Mutations in a minibinder designed against a VOC family protein

The target is a VOC family protein from a Planctomycetales bacterium.

Target sequence: MTPPEIHSLCPLLQVFDMPLSLAFYRDVLGFEVVQQSSPGDSCDWVWLKCNAAQLMLNTMFESDSRPAIPNEVRNGHHGDTGLFIETPHVDTMYEFLIRRGFAVEPPVVRPYGMKQLYLKDPDGYGICFQWPATGQVND

Starting binder sequence: SSPNTKKLIYEVNGKELEVLLTSLNYKKFEKLKLSKKKSQKVIKEAYKAAKEQAEEDPDKPAYVHNKEDNFGMYVRLQDGKLVILQVAK

Structure prediction before any mutation:
Amino acid sequence: MTPPEIHSLCPLLQVFDMPLSLAFYRDVLGFEVVQQSSPGDSCDWVWLKCNAAQLMLNTMFESDSRPAIPNEVRNGHHGDTGLFIETPHVDTMYEFLIRRGFAVEPPVVRPYGMKQLYLKDPDGYGICFQWPATGQVND
Amino acid sequence: SSPNTKKLIYEVNGKELEVLLTSLNYKKFEKLKLSKKKSQKVIKEAYKAAKEQAEEDPDKPAYVHNKEDNFGMYVRLQDGKLVILQVAK
């Protein structure tokens, strides 16, 4: 007997500041807000999609009690969590981020044949855009 | 303030402006090695951008791209202070 079928995964990230996280995922990375708990960028919860890539964000704080700055210790603990996102346009994503003033390291081809572009979100969660090095699409 | 918070003081338009950021973002900002003159200009531009954004939506951060030194910052006005939410470095 085998376990029942599973279809998809949608991680839920806890974020310090919803407007900041939306500026990152929606406005820079191009995710679309599919659903949110209330109108505006200070809502408590959002569901984000870009094709098959998806995630949810949940704020740790009500908008009227949000701390002025994030907790550096908490953000540091997120360094062991990474979201690996497939795109054949790894080099194009790098050039896009550099052009917008982001200080990211260039993509690296790993020994196992994947080209990877690594960055962190505002809460310290790892983001890795990747694709097989032989399958890259020209910019 | 909290032990992970750095406060900086700048003079903008003849008044003192408190600038708040995490120790991590402060280290990123310091790594840019901006002169005192450039730092003053950057903060003044960030304050202007944050003020203008606050008039439209006080919760939404403003993104400031410094082309000369190739970096960006997310900033917002909070209680009359300029908060640097992230240095894009």

All structures and outcomes described here are computed rather than measured, with each design judged at its predicted binding interface.

The first candidate, T22S, ranks about level with the starting design, which remains the baseline. In the binder's second strand, T22 lies against target I69, P70 and E72 and hydrogen-bonds to E72. Serine keeps that bond and the contact with E72 but loses I69 and P70, and binder N4 loses its contact with E72. The threonine methyl group appears dispensable while the hydroxyl remains.

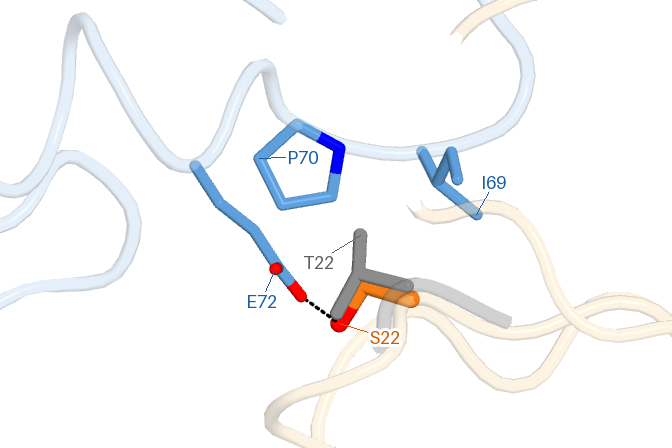
T22S near target I69, P70 and E72, with the old side chain in gray, the new one in orange and target residues in blue. These views use one predicted model apiece and draw its polar contacts as dashes; a bond that most other predictions lack is treated as absent in the text.

R76K ranks lower than the baseline. R76, in the binder's fourth strand, forms a salt bridge with target D17 despite lying near the like charge of target R66. The lysine variant cannot be placed on the target with confidence, so its contacts are unknown. Positive charge alone seems insufficient, and the reach or hydrogen-bonding geometry of arginine may matter.

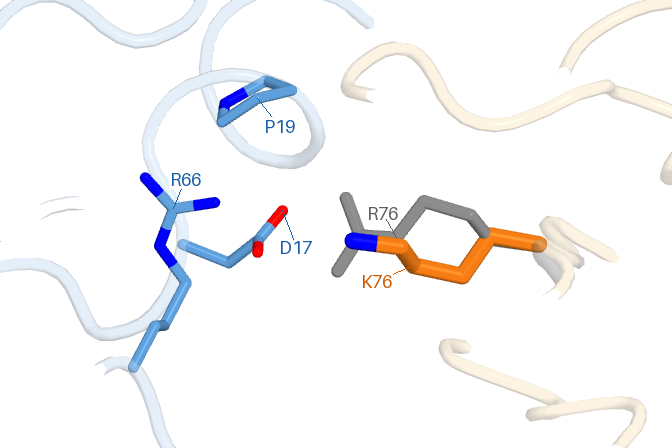
R76K beside target D17, P19 and R66, with the variant laid onto the earlier design's pose.

With A88V, the ranking is essentially unchanged and the baseline stays. A88 sits in the binder's C-terminal loop, against target F102. Valine adds branched bulk, but the predicted complex is unreliable, so the tie is weak evidence that the larger side chain fits.

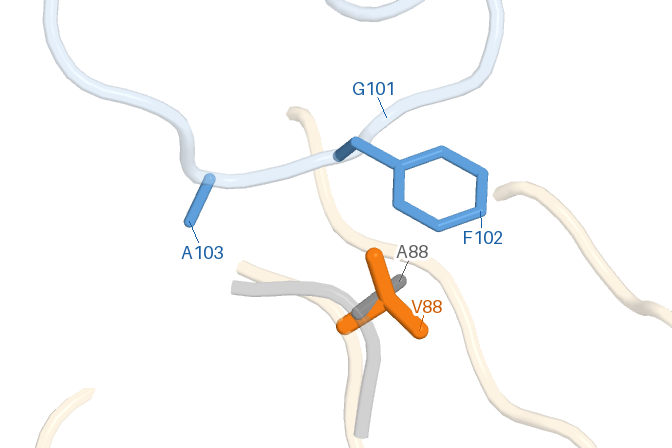
A88V near target G101, F102 and A103.

The combination T22I/Q86L/K89F ranks lower. It removes the hydroxyl that bonds to target E72, replaces a fifth-strand glutamine that grazes target L20 and P122, and puts an aromatic ring in place of the terminal lysine, which contacts target A103. All three substitutions are hydrophobic. No dependable binding arrangement emerges, and the decline cannot be assigned to any one of them.

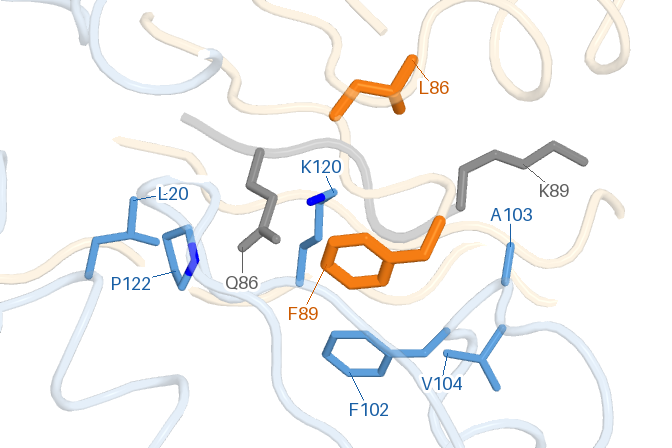
K89F and Q86L near target L20, F102, A103, V104, K120 and P122, with the variant laid onto the earlier design's pose.

K89Q ranks far higher and becomes the baseline. Where lysine rests against target A103, glutamine only brushes F102 and A103, so local packing does not explain the gain. Elsewhere, binder N70 acquires a hydrogen bond to the backbone of target I98. One possibility is that removing a positive charge helps the binder settle against a region that includes target K120, although no direct repulsion is evident.

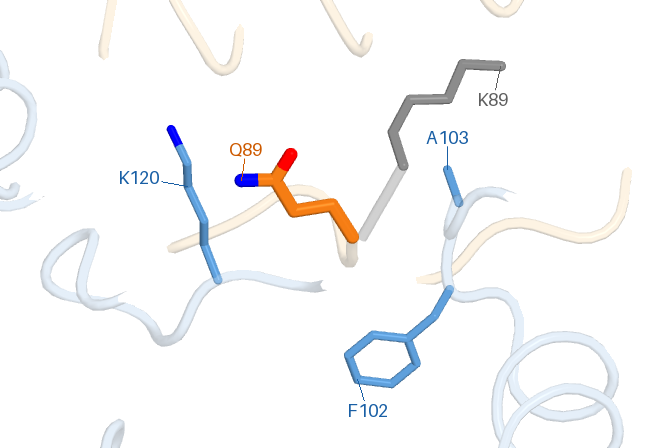
K89Q near target F102, A103 and K120.

Q89R falls far lower in the ranking and is dropped. Arginine restores fuller contact with target A103, much as the original lysine had. Both long, positively charged residues thus fare much worse than glutamine, which suggests that such side chains are poorly suited to this terminus even when they touch more of the target.

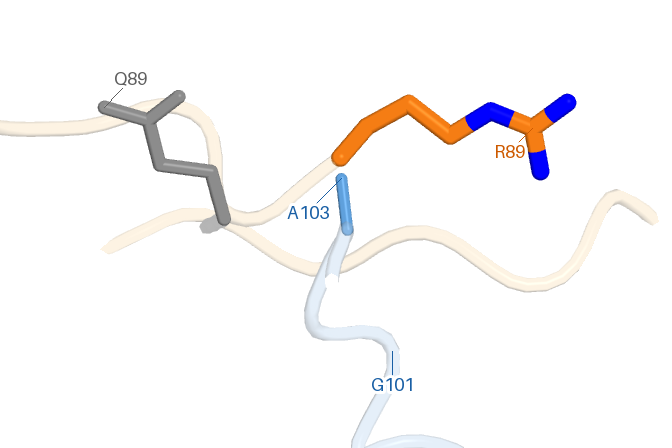
Q89R near target G101 and A103, with the old binder laid onto the new pose.

T22S/Y63F/Y74F ranks higher, and all three mutations join K89Q in the baseline. S22 again keeps the hydrogen bond to target E72. In the binder's third strand, Y63 hydrogen-bonds to the backbone of target R100 and contacts F102, whereas F63 gives up the bond and lies against both residues. In the fourth strand, F74 retains the tyrosine's contacts with target L20, A23 and F102. Binder H65 also gains contact with target G101.

Phenylalanine may suit this largely nonpolar surface because it supplies a ring without a hydroxyl to bury. The earlier tie for T22S points toward the aromatic mutations, but neither is tested alone.

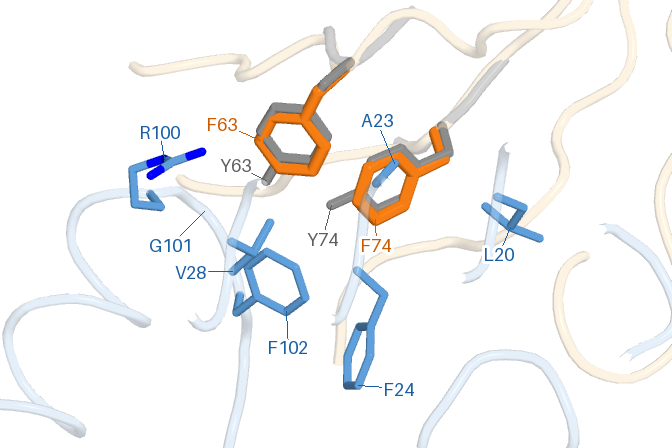
Y74F and Y63F among target L20, A23, F24, V28, R100, G101 and F102.

Q89L leaves the ranking about where it was and is not adopted. In this baseline Q89 rests against target A103, which leucine touches only lightly, and binder V83 loses contact with target A68. A neutral, nonpolar terminal residue appears tolerable in this setting but offers no advantage.

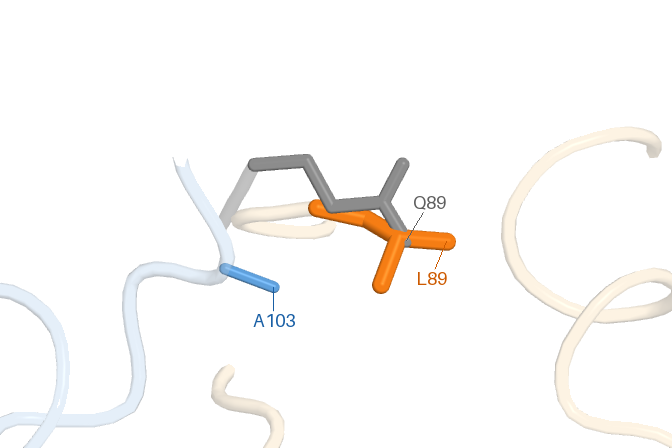
Q89L beside target A103.

The H65F candidate ranks lower. H65, in the binder's third strand, contacts target R100 and G101 at the end of a helix. Phenylalanine keeps both and also reaches R99, so lost contact does not account for the result. The smaller, polar histidine ring may be a better neighbor for this arginine-bearing surface.

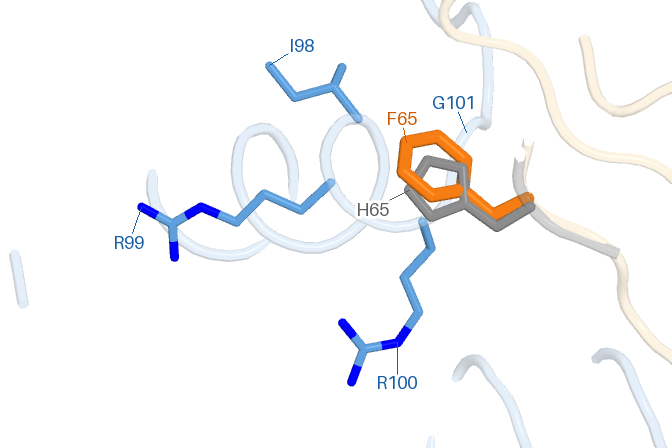
H65F near target I98, R99, R100 and G101.

D59S/G72S/Q89L ranks on a par with the baseline, and none of its mutations is retained. Binder loop residue D59 hydrogen-bonds to target S42 and forms a salt bridge with R66, while serine merely skims P19 and S42. In the fourth strand, the backbone bond from G72 to target G101 gives way to a bond from S72 to the backbone of A103. L89 makes only slight contact with target A103, V104 and E105.

The surrounding interface also shifts. Binder K60, P61 and F63 gain contacts with target D41, A23 and G101, respectively, while F63 and H65 leave target R100 and F74 leaves target F102. The tie may conceal opposing effects.

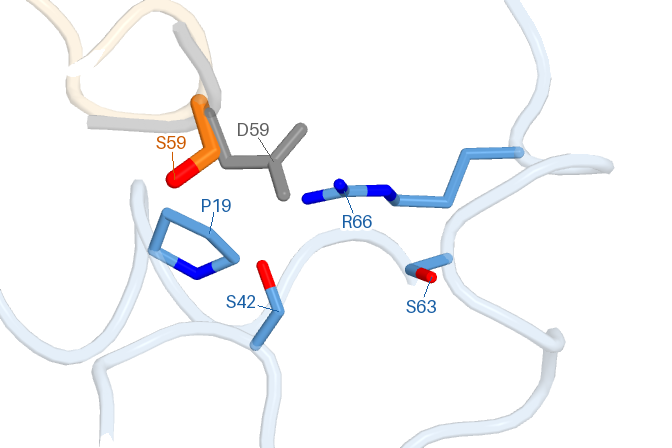
D59S near target P19, S42, S63 and R66.

L21F/P61Y/A88L ranks far lower. Binder L21, in the second strand, has only a glancing contact with target I69, but loop residue P61 sits against target P19 and L20. A88 contacts target F102 and shares a backbone hydrogen bond with A103. Each replacement is larger, and the variant has no trustworthy predicted placement. Crowding or loss of the proline's loop constraint could be responsible, but the effects are not separated.

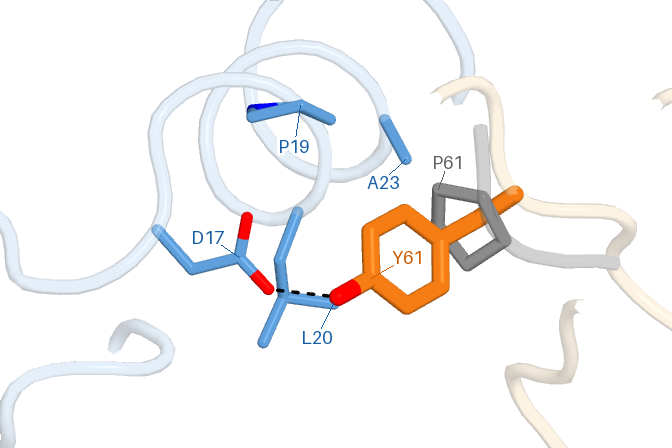
P61Y near target D17, P19, L20 and A23.

L21Y makes no appreciable difference to the ranking and is not kept. Like leucine, tyrosine only grazes target I69, so the position appears peripheral. Its tolerance of a ring hints that L21F was not the main liability in the preceding combination.

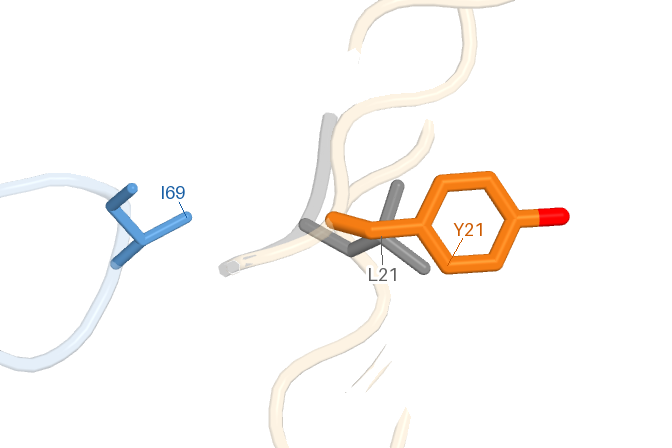
L21Y beside target I69.

On its own, G72S ranks higher and enters the baseline. Serine preserves glycine's backbone hydrogen bond with target G101, adds close contact with that residue, and hydrogen-bonds to the backbone of target R100. Binder H65 loses its contact with G101, and binder V83 its contact with target A68. A small hydroxyl-bearing side chain seems well matched to the exposed backbone where the target helix ends. Serine bonds differently in D59S/G72S/Q89L, which brings no gain, so the benefit appears to depend on the accompanying residues.

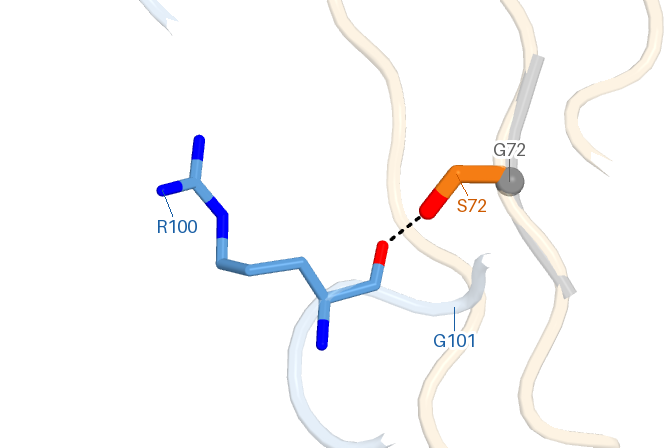
G72S beside target R100 and G101.

A88R ranks lower than this new baseline. Arginine still contacts target F102 and hydrogen-bonds to the backbone of A103, but alanine's backbone-to-backbone pairing with A103 is lost. Binder H65 and S72 gain interactions with target G101, while binder F63 and H65 lose target R100 and the salt bridge between binder D59 and target R66 breaks. The long side chain appears to be accommodated at the expense of the wider interface.

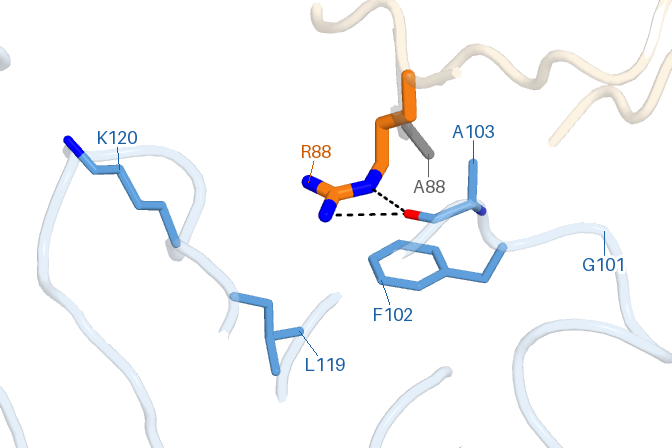
A88R near target G101, F102, A103, L119 and K120.

A lower ranking also follows A88F. The ring lies against target F102 and A103, but the backbone pairing with A103 again disappears. Binder F63 and H65 lose target R100, and binder N70 loses its bond to target I98. New contacts from binder N4, D59 and F63 to target E72, P19 and G101, respectively, evidently do not compensate. Since both a charged and an aromatic replacement fare worse, size is the likelier problem, with the uncertain valine tie leaving a modest increase unresolved.

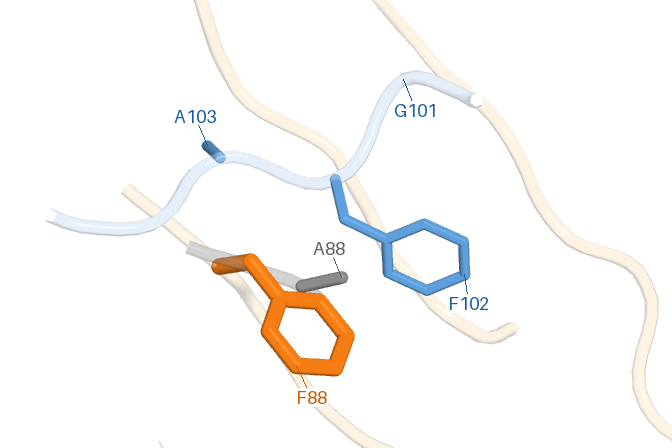
A88F near target G101, F102 and A103.

Retested with S72 in place, H65F again ranks lower. Histidine now contacts target R100, and phenylalanine exchanges this for G101. Binder V83 regains target A68, but the hydrogen bond from binder N70 to the backbone of target I98 is lost. The contact changes differ between the two backgrounds, yet both outcomes support a preference for histidine.

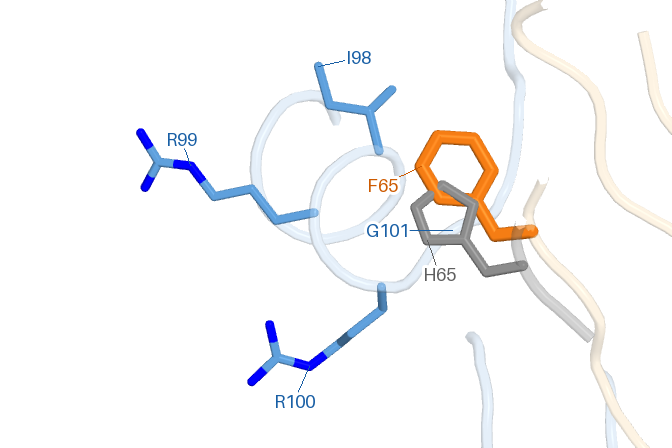
H65F beside target I98, R99, R100 and G101.

Q89L, applied to the S72 baseline, ranks lower. Glutamine and leucine both make only faint contact with target A103 and V104, so the contacts offer no explanation. Given the earlier tie, leucine is at best equivalent to glutamine, and its effect seems to depend on the rest of the binder.

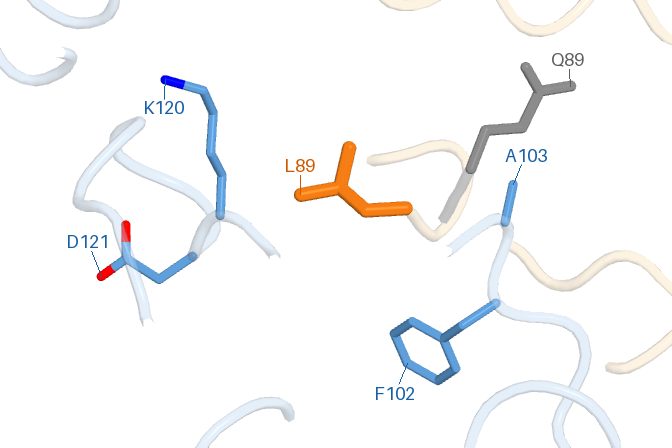
Q89L near target F102, A103, K120 and D121.

R76Y ranks far lower and is discarded. Tyrosine removes the like-charge pairing with target R66 but cannot form the salt bridge with target D17, and the prediction yields no reliable complex. Together with R76K, this suggests that the arginine's interaction with D17 outweighs any cost of lying near R66.

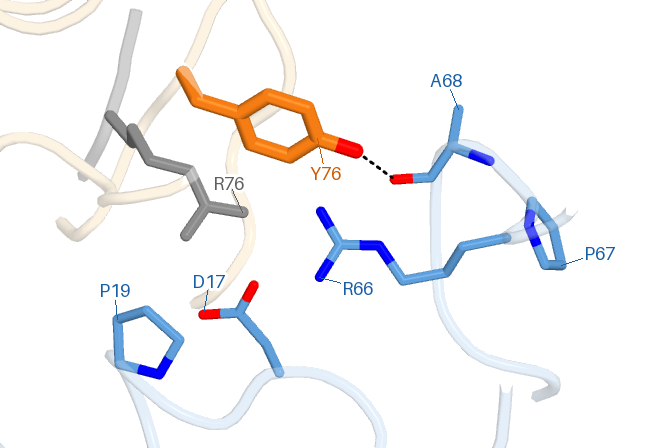
R76Y near target D17, P19, R66, P67 and A68, with the variant laid onto the earlier design's pose.

The best design overall carries T22S/Y63F/G72S/Y74F/K89Q. It ranks far higher than the starting design, and its interface is predicted with confidence.

Final binder sequence: SSPNTKKLIYEVNGKELEVLLSSLNYKKFEKLKLSKKKSQKVIKEAYKAAKEQAEEDPDKPAFVHNKEDNFSMFVRLQDGKLVILQVAQ

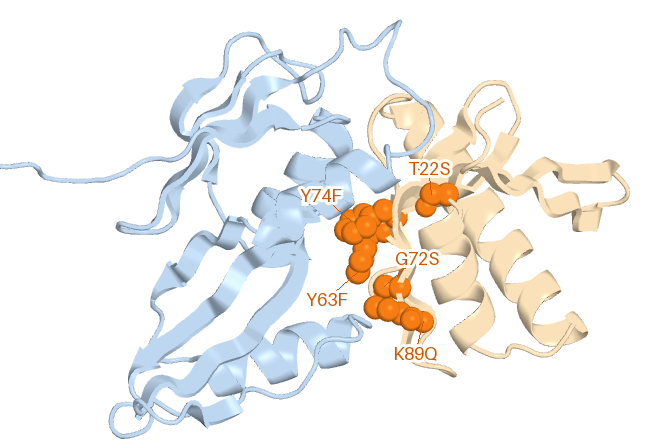
The whole final complex, with the target in pale blue, the binder in pale orange and side chains that differ from the start as orange spheres.

The predictions favor a binder that covers the target's nonpolar patch and secures it with specific polar interactions. Binder F74 lies against target L20, A23, V28 and F102, and F63 against target R100 and F102, although the support for these phenylalanines comes from a combined change. Binder P61 and L85 add contact around target L20. Where the target helix ends, the favored binder residues are serine at 72, bonding to the backbone of R100 and G101, and histidine at 65, with N70 bonding to the backbone of target I98.

Among the charged contacts, the predictions favor arginine at binder position 76, opposite target D17. Binder D59 pairs with target S42 and R66, though its contribution is not isolated. Target E72 is held by the backbone of binder S23 and L24 and by position 22, where serine and threonine serve about equally. At the binder's C-terminus, alanine at 88 preserves backbone pairing with target A103, and neutral, polar glutamine is the preferred residue at 89. The changes to avoid, by these predictions, are lysine or tyrosine at 76, phenylalanine at 65, large side chains at 88, and lysine or arginine at 89.